The target is the bacterial regulatory protein ArsR.

Target sequence: MLEALLGTKNRELTLQYLLVFNEGYAREIAKYFDVSLPSIQNQLQHFEANGLALSKMSGRTKVYFLNPRYAFLEELTALLVKARSYYKPELKEKFEMQRKRPRRVGKPL

Starting nanobody, numbered sequentially rather than by an antibody scheme: QLQLVESGGGLVQAGGSMRLSCAASRNIKYYTIGWHRQAPGKQRELVAKIFLHDPTYADSVKGRFTISRDNTKNTVYLQMNSLKVEDTAVYYCAASKPGERYPYWGQGTQVTVSS

Predicted structure:
Amino acid sequence: MLEALLGTKNRELTLQYLLVFNEGYAREIAKYFDVSLPSIQNQLQHFEANGLALSKMSGRTKVYFLNPRYAFLEELTALLVKARSYYKPELKEKFEMQRKRPRRVGKPL
Amino acid sequence: QLQLVESGGGLVQAGGSMRLSCAASRNIKYYTIGWHRQAPGKQRELVAKIFLHDPTYADSVKGRFTISRDNTKNTVYLQMNSLKVEDTAVYYCAASKPGERYPYWGQGTQVTVSS
Repeated sequence: MLEALLGTKNRELTLQYLLVFNEGYAREIAKYFDVSLPSIQNQLQHFEANGLALSKMSGRTKVYFLNPRYAFLEELTALLVKARSYYKPELKEKFEMQRKRPRRVGKPL
Repeated sequence: QLQLVESGGGLVQAGGSMRLSCAASRNIKYYTIGWHRQAPGKQRELVAKIFLHDPTYADSVKGRFTISRDNTKNTVYLQMNSLKVEDTAVYYCAASKPGERYPYWGQGTQVTVSS
């Protein structure tokens, strides 16, 4: 929906994942959307380099989350929410709360 | 650290409405705030959550429940309409920041829907 603004569908999907699931790492996001790992890594690295996302280490895994101090976070959230309202039902279901996040050992809900 | 206090629970007839409140002890602007519920003999389930102004709902409550927030009062609300007997549960407020794995939990408030 936002490819004209964001450049790629994978960038949009990566942002949606981080927004809905609070955090993510490259492999789980790539697997979730059945897309290439390098494509997701490139989006996450781009977001971090430009201050839209932050990262932390969880064991040996780099975990990304949206930067709460990003100046346009509220506006970006509104845009992403609007975009989701136009998704096809199959894609919209991927962003529904109860089935979207793989469980990880030692991780909460 | 962060304290959450639920209020507004009680007894209501099926088809009725109820509003739950979750008051936080500090600024919650960048927290994801959610309502979970646990019926007797069942696992705790997420009902609704909100980050900034982006709400998400479980399928079982879509169109009936509305989550909202008032950052000036550090409070999140759950408006529950068209209540059903199966909505009977203890409702818990939970909060987590981006990058935090373990939420803070309130003590819970009982909601009982009678037929």

All structures and binding changes described here are computed predictions, and none has been measured.

## Candidate 1: S96L

Next to the starting design, our first reference, the S96L variant is predicted to bind about equally well. In CDR3, Ser96 only grazes target Asn22, whereas leucine reaches target Leu109. The nanobody also shifts: its Tyr30 leaves target Pro68 for Glu74, Thr77 and Ala78, its Lys29 loses a salt bridge to target Glu74, and its Leu46 comes off target Met97. Gains and losses seem to cancel, and the substitution is not kept.

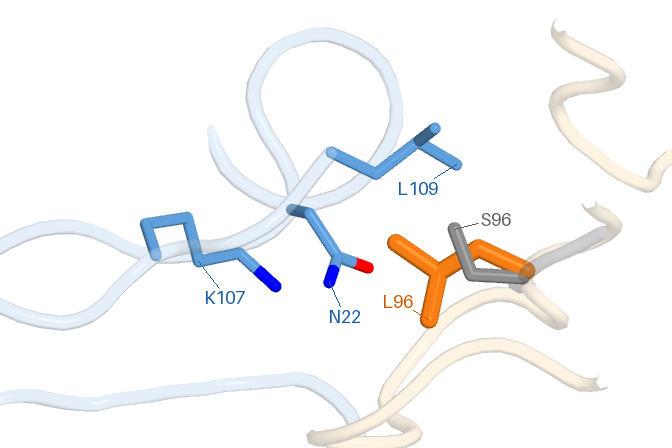
S96L near target Asn22, Lys107 and Leu109, with the old binder laid onto the new pose, the old side chain gray, the new one orange and target residues blue. Throughout, dashed lines are the polar contacts of just the one model drawn; some don't hold up in repeat predictions, and the text doesn't count them.

## Candidate 2: D54Y/T56V

Applied to the reference, D54Y/T56V is predicted to disfavor binding. Both positions lie in CDR2, where Asp54 rests against target Val81 and pairs with target Arg84, and Thr56 leans on target Met97. The variant cannot be placed reliably, so its contacts are unknown. Tyrosine cannot replace the salt bridge, a plausible cost, but valine also removes a hydroxyl and may share the blame.

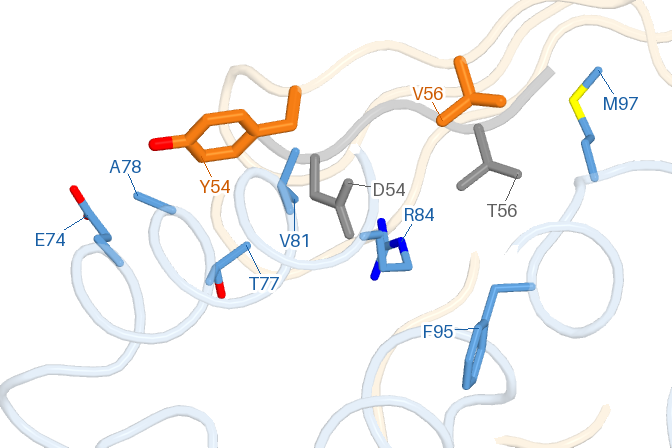
D54Y/T56V with target residues including Val81, Arg84 and Met97.

## Candidate 3: F51L/Y102D

For F51L/Y102D, the predicted result is a gain in binding over the reference. Phe51 in CDR2 contacts only target Leu19, while the smaller leucine nestles against Leu19, Thr77 and Val81 on the target's helices. The pose adjusts, bringing binder Leu52 off target Leu73 and onto Ala78 and Val81. Binder Tyr30 trades target Pro68 for Glu74, which loses its salt bridge to binder Lys29.

Position 102 in CDR3 makes no persistent contact as either tyrosine or aspartate. A better fit of the branched leucine is thus the natural reading, though the pair does not isolate it. Both substitutions enter the new reference.

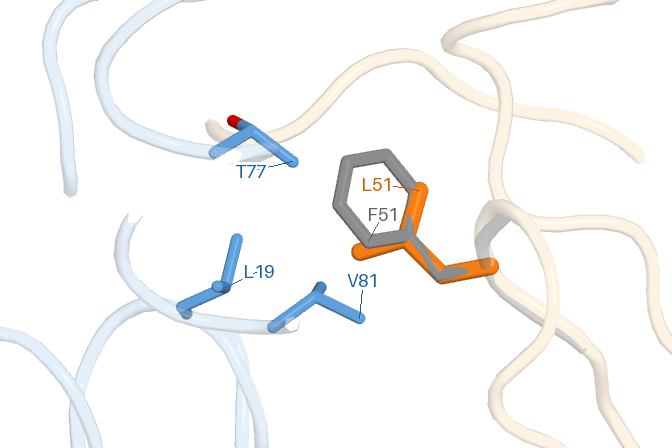
F51L against target Leu19, Thr77 and Val81, with the old binder laid onto the new pose.

## Candidate 4: I33E

The I33E variant is expected to bind about as well as the reference. Neither isoleucine nor glutamate at this CDR1 position engages the target steadily, which probably explains why so drastic a chemical change hardly registers. That does not tell us whether the nanobody's own fold would welcome the charge. Ile33 stays.

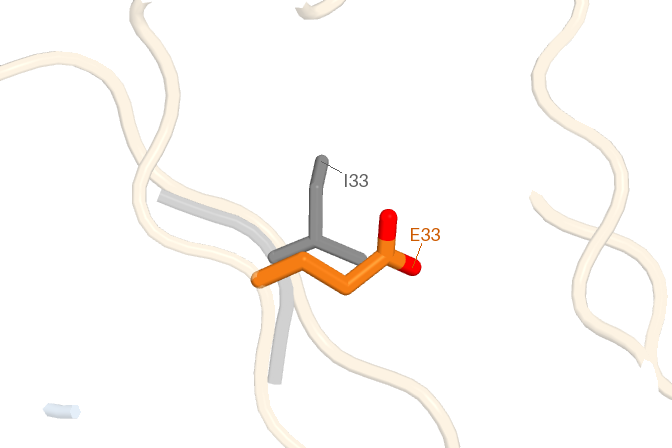
I33E, with no target residue near enough to draw.

## Candidate 5: P103S

Applied to the reference, P103S is essentially neutral for computed binding. Pro103 in CDR3 sits against target Pro108, while serine only brushes that residue and neighboring Leu109. Binder Gly99 and Glu100 also lose their backbone hydrogen bonds to target Asn22. In possible compensation, binder Lys97 forms a salt bridge with target Glu74 and binder Thr56 meets target Glu96. The proline is retained.

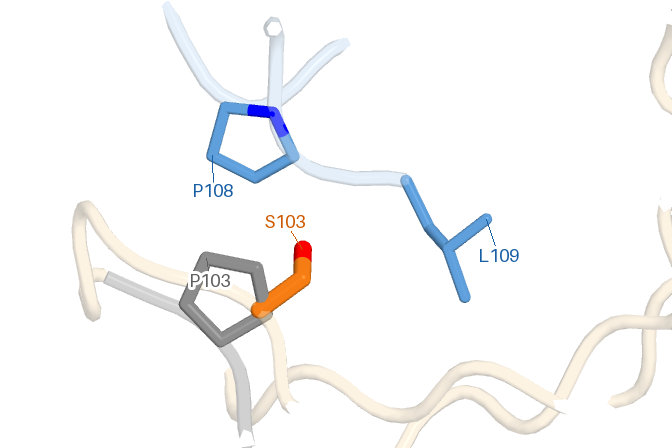
P103S beside target Pro108 and Leu109.

## Candidate 6: G34E/Y57R

For G34E/Y57R, predicted binding comes out roughly at parity with the reference. Gly34 in CDR1 has no stable partner, and glutamate there reaches target Arg104 to form a salt bridge. Position 57 in CDR2 skims target Met97 with either side chain. The new ion pair may only repay the cost of taking its charges partly out of water. Neither substitution is carried forward.

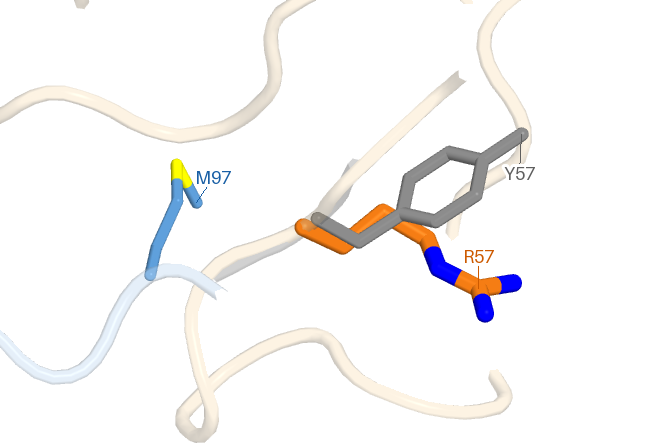
Y57R beside target Met97.

## Candidate 7: Y30G/Y57H

Next to the reference, the Y30G/Y57H variant is predicted to bind far worse. Tyr30 in CDR1 had been lying against target Glu74, while binder Tyr57 was marginal to target Met97. No dependable pose emerges for the variant. Glycine removes the whole ring and makes the loop more flexible, so it is the likelier cause, although the histidine cannot be cleared. The reference stands.

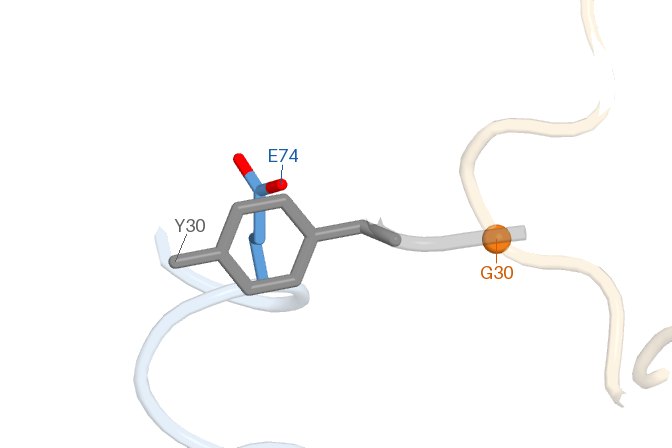
Y30G beside target Glu74.

## Candidate 8: T56I/A95F

Introducing T56I/A95F disfavors modelled binding. Binder position 56 exchanges its contact with target Met97 for one with Glu96, and the pose moves. Position 95 in CDR3 has no consistent target contact as alanine or phenylalanine. Isoleucine may suit this target loop poorly, or the bulky ring may disturb CDR3 from within, and the contacts do not decide between them. Both are dropped.

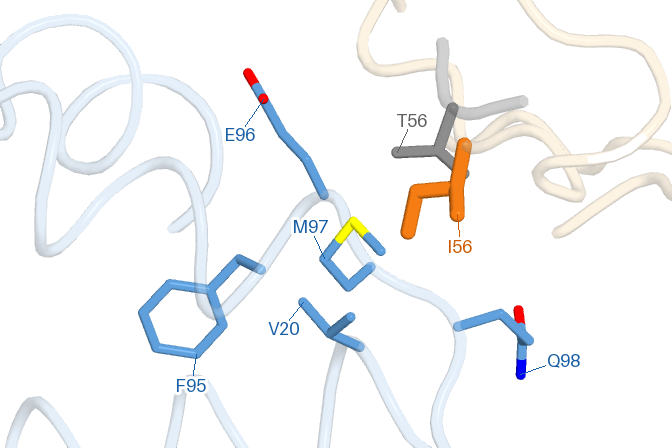
T56I among target Val20, Phe95, Glu96, Met97 and Gln98.

## Candidate 9: S96P/R101K

For S96P/R101K, the prediction is a large loss of binding relative to the reference. In CDR3, Ser96 had only a glancing contact with target Leu109. Binder Arg101 paired with target Glu23 and lay against Phe65, despite the target's positive Lys56 and Lys107 nearby.

The variant's placement is too uncertain to read. Lysine keeps the charge but loses the flat guanidinium group, while proline restricts the backbone and removes its amide hydrogen. Either could upset the loop, and neither is kept.

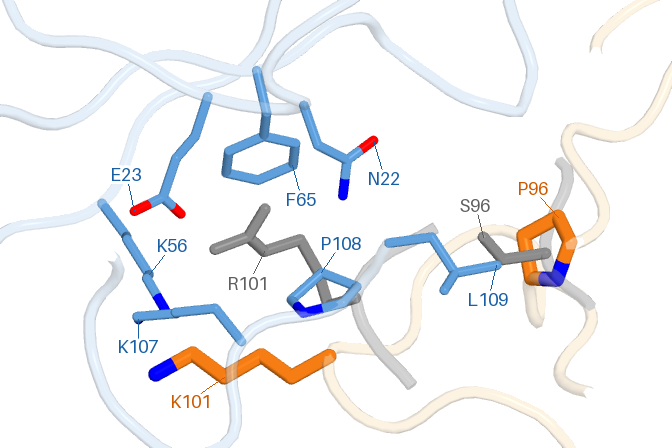
S96P/R101K laid onto the earlier design's pose, with target residues including Glu23, Phe65 and Leu109.

## Candidate 10: Y57A/R101Y

The Y57A/R101Y variant is computed to bind about as well as the reference. Binder Tyr101 gives up arginine's contacts with target Glu23 and Phe65, but escapes the nearby positive charges and hydrogen-bonds to the backbone of target Val105. Framework His36 gains a hydrogen bond to the backbone of target Pro108, while binder Gly99 and Glu100 lose theirs to target Asn22. This looks like an even trade, with binder Ala57 as peripheral to target Met97 as the tyrosine was. The reference is unchanged.

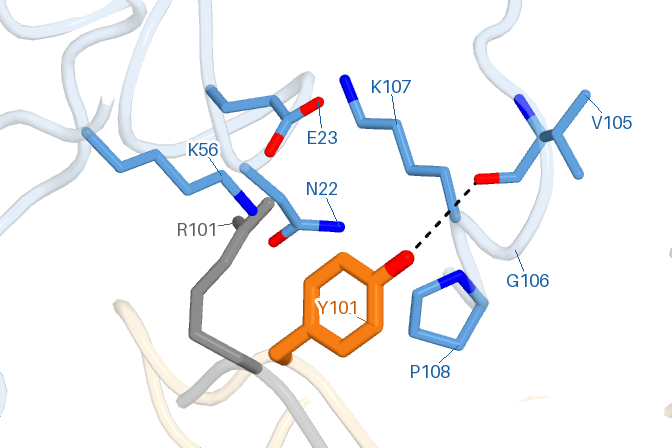
R101Y with target residues including Glu23, Lys56, Val105 and Lys107.

## Candidate 11: D54K/G99M

Applied to the reference, D54K/G99M strongly disfavors predicted binding. Binder Asp54 had formed a salt bridge with target Arg84, and Gly99 in CDR3 a backbone hydrogen bond with target Asn22. Without a trustworthy pose for the variant, we can only infer the damage. Lysine would face a like charge, and methionine could crowd the loop or prevent a conformation open to glycine. The pair is discarded.

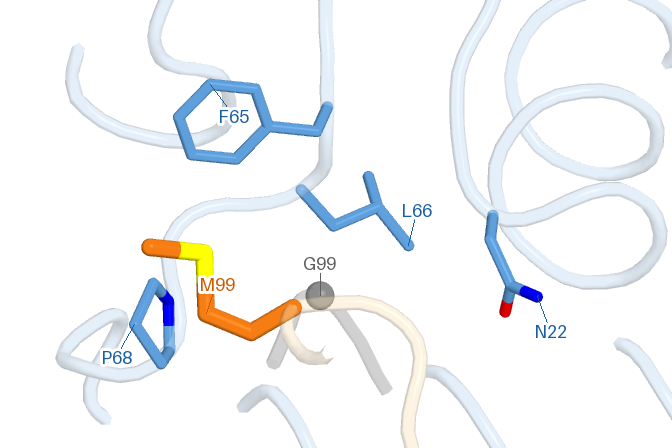
G99M near target Asn22, Phe65, Leu66 and Pro68.

## Candidate 12: T56N

For T56N, the result is a predicted gain in binding over the reference. Threonine at this CDR2 position simply rests on target Met97. Asparagine keeps that contact, extends to target Glu96 and hydrogen-bonds to the Met97 backbone. Nearby, framework Asp59 gains a salt bridge to target Arg99. An amide, with its polar atoms farther out than threonine's hydroxyl, seems well matched to this target loop. The variant becomes the reference.

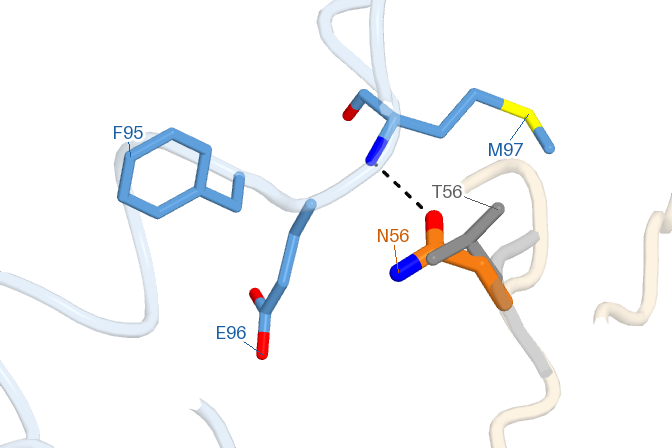
T56N against target Phe95, Glu96 and Met97.

## Candidate 13: L51D

Next to the new reference, the L51D variant is expected to bind far worse. Binder Leu51 had been seated among target Leu19, Thr77 and Val81, and with aspartate there is no convincing pose. The two side chains have similar branching, so the likely problem is chemistry: a carboxylate would have to shed water against a largely nonpolar patch. Here the loss belongs to one substitution, and Leu51 stays.

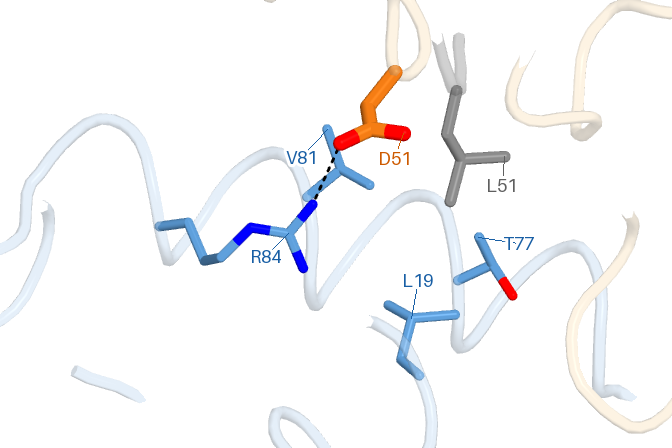
L51D with target Leu19, Thr77, Val81 and Arg84.

## Candidate 14: L52S/D54N

Introducing L52S/D54N is predicted to weaken binding greatly. Binder Leu52 spans target Thr77, Ala78 and Val81, of which serine retains only Val81. Binder Asn54 lacks the charge for a salt bridge and scarcely reaches target Arg84. The losses spread: binder His53 leaves target Val81, binder Asn56 loses its hydrogen bond, and binder Asp59 parts from target Arg99. Reduced hydrophobic coverage and the missing charge probably both loosen CDR2. Neither substitution is adopted.

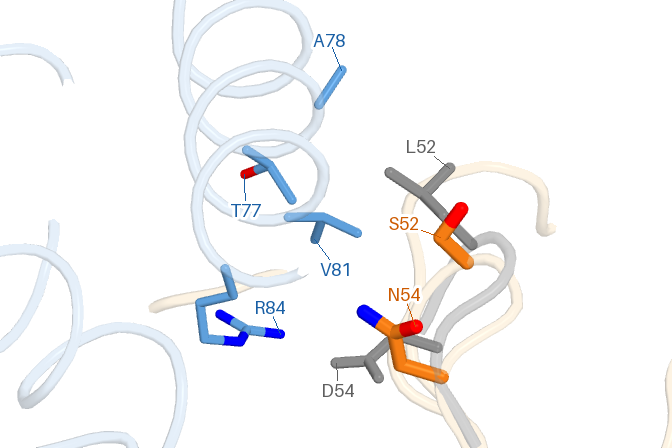
L52S/D54N along target Thr77, Ala78, Val81 and Arg84.

## Candidate 15: Y30W

For Y30W, computed binding is about level with the reference. Tryptophan preserves CDR1's contact with target Glu74 and extends it to Ala78. Meanwhile binder Leu52, His53 and Asp59 lose contacts with target Thr77, Val81 and Arg99, respectively. A larger aromatic ring appears acceptable, but its extra reach may be offset by those losses. Tyr30 remains.

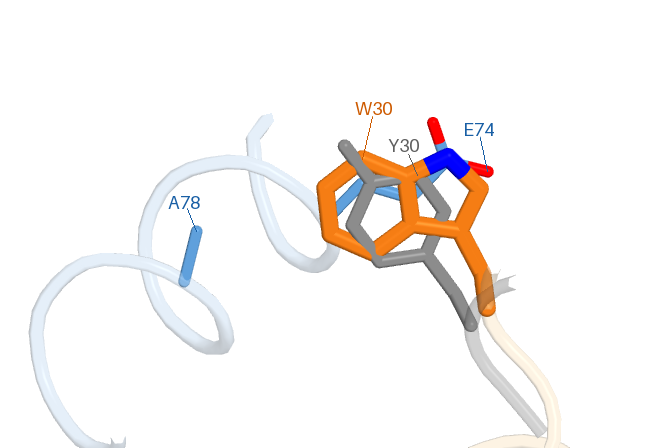
Y30W against target Glu74 and Ala78.

## Candidate 16: Y30R/P98Q

Compared with the reference, the Y30R/P98Q variant is modelled as binding far worse. Binder position 30 moves from target Glu74 to Pro68, touching it and hydrogen-bonding to its backbone. Pro98 in CDR3 had covered target Leu19 and Leu73. Glutamine instead hydrogen-bonds to the target backbone at Leu18 and Leu66 and lies against target Asn22, Phe65 and Leu66.

The shifted pose restores some contacts, including binder Lys29's salt bridge to target Glu74. However, binder Leu51 comes off target Val81, binder His36 leaves target Leu109, and binder Lys49 loses its hydrogen bond to the target's Val20 backbone. The new polar contacts apparently cannot make up for the lost packing, and the pair is rejected.

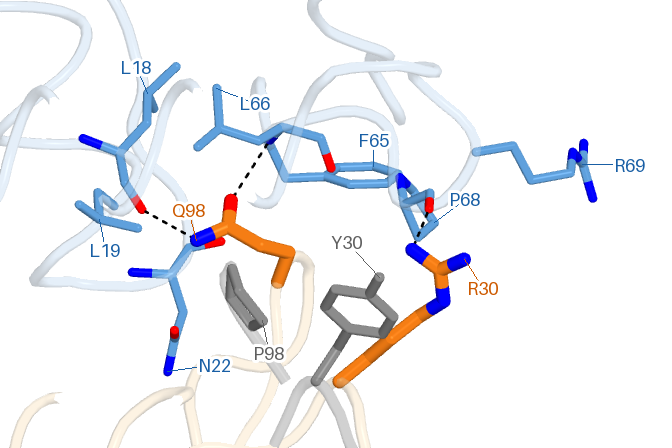
Y30R/P98Q near target residues including Leu18, Leu19, Leu66 and Pro68, with the old binder laid onto the new pose.

## Candidate 17: Y30D/Y57F

Applied to the reference, Y30D/Y57F heavily disfavors predicted binding. Where binder Tyr30 laid a ring against target Glu74, aspartate brings a second negative charge. Binder Phe57 merely grazes target Met97, as tyrosine did. Repulsion and lost packing at position 30 offer the simplest explanation, especially as candidates 6 and 10 tolerate much larger changes at 57. The reference holds.

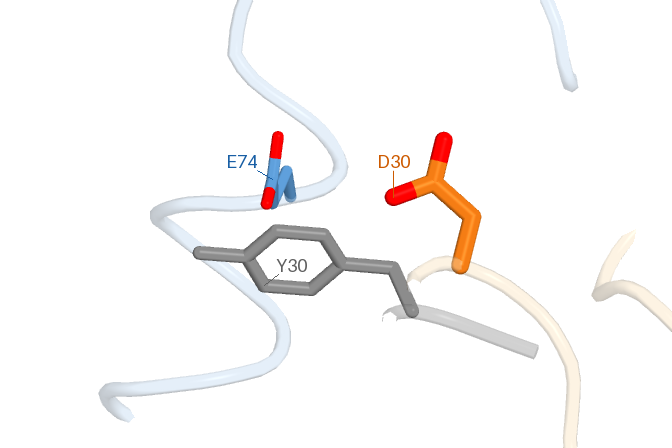
Y30D beside target Glu74.

## Candidate 18: H53D/S96L

For H53D/S96L, the prediction is a gain in binding over the reference. In CDR3, leucine turns serine's faint contact with target Leu109 into packing against both Leu109 and target Asn22. Framework His36 settles against target Pro108 and hydrogen-bonds to its backbone. In CDR2, Asp53 largely gives up histidine's contact with target Val81, and Asn56 loses its hydrogen bond to target Met97.

The visible gains cluster near the leucine, yet S96L alone is neutral in candidate 1. It may depend on the substitutions adopted since, or Asp53 may help in a way the contacts do not show. Both are carried forward.

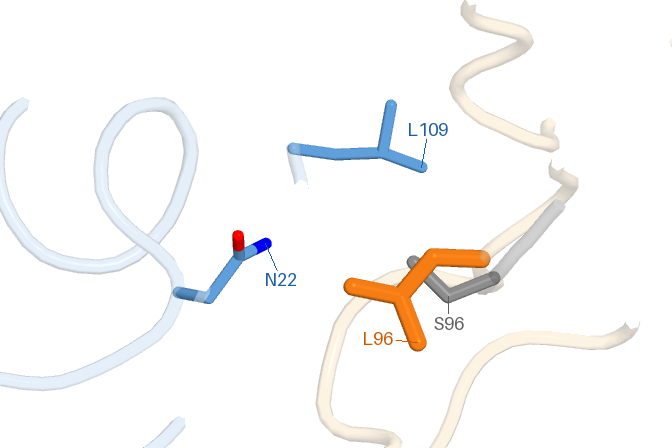
S96L with target Asn22 and Leu109.

## Candidate 19: A58L

Next to this reference, the A58L variant is predicted to bind about equally well. Ala58 in CDR2 is at the fringe of target Met97, and leucine only skims that residue and neighboring Gln98. The added hydrophobic bulk seems to find no pocket to fill, so alanine stays.

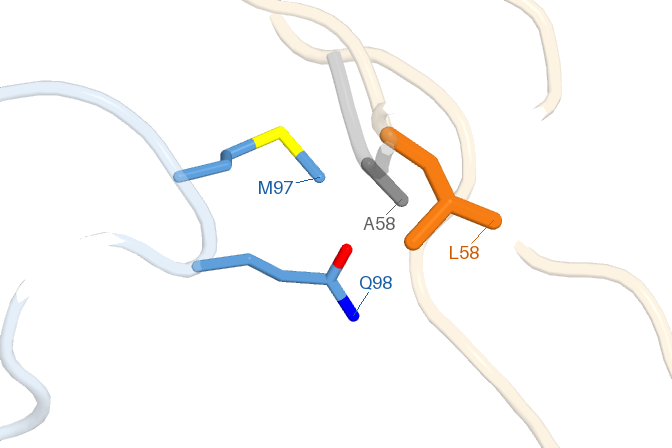
A58L near target Met97 and Gln98.

## The resulting design

The best design overall is candidate 18, which carries F51L/H53D/T56N/S96L/Y102D. It is predicted to bind far better than the start, with a confidently modelled interface.

Final sequence: QLQLVESGGGLVQAGGSMRLSCAASRNIKYYTIGWHRQAPGKQRELVAKILLDDPNYADSVKGRFTISRDNTKNTVYLQMNSLKVEDTAVYYCAALKPGERDPYWGQGTQVTVSS

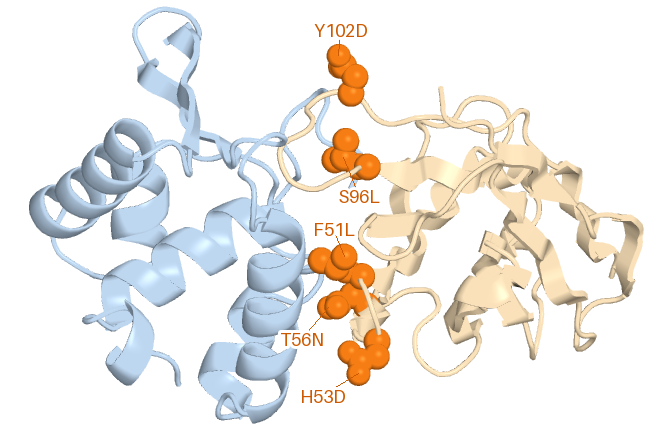
The whole final complex, with the target pale blue, the binder pale orange and side chains that differ from the start as orange spheres.

## What this target wants from a binder

The predictions favor nonpolar side chains against the target's helices. Binder Leu51 covers target Leu19, Thr77 and Val81, binder Leu52 covers target Thr77, Ala78 and Val81, and binder Pro98 meets target Leu19 and Leu73. Beside them, binder position 30 does best with an aromatic ring, tyrosine or tryptophan, against target Glu74.

Around that patch they favor well-placed polar groups: binder Asp54 opposite target Arg84, binder Asn56 along target Glu96 and Met97, and binder Asp59 opposite target Arg99. The target's C-terminal Pro108 and Leu109 offer a further packing surface, held by binder residues including His36, Leu46, Leu96, Pro103 and Trp105, though leucine at 96 shows a benefit only alongside Asp53 in the later background. Binder Arg101 pairs with target Glu23 but appears replaceable, and the changes tried at binder positions 33, 34, 57 and 58 offer no evident gain.

The clearest thing to avoid is a carboxylate at binder position 51. On the less direct evidence of paired substitutions, the predictions also disfavor removing the binder's acid at 54, putting serine at 52, replacing the ring at 30 with glycine or a charged residue, and introducing proline at 96 or glutamine at 98. An extra salt bridge or hydrogen bond does not by itself improve predicted binding, and the favored designs all keep the hydrophobic patch covered.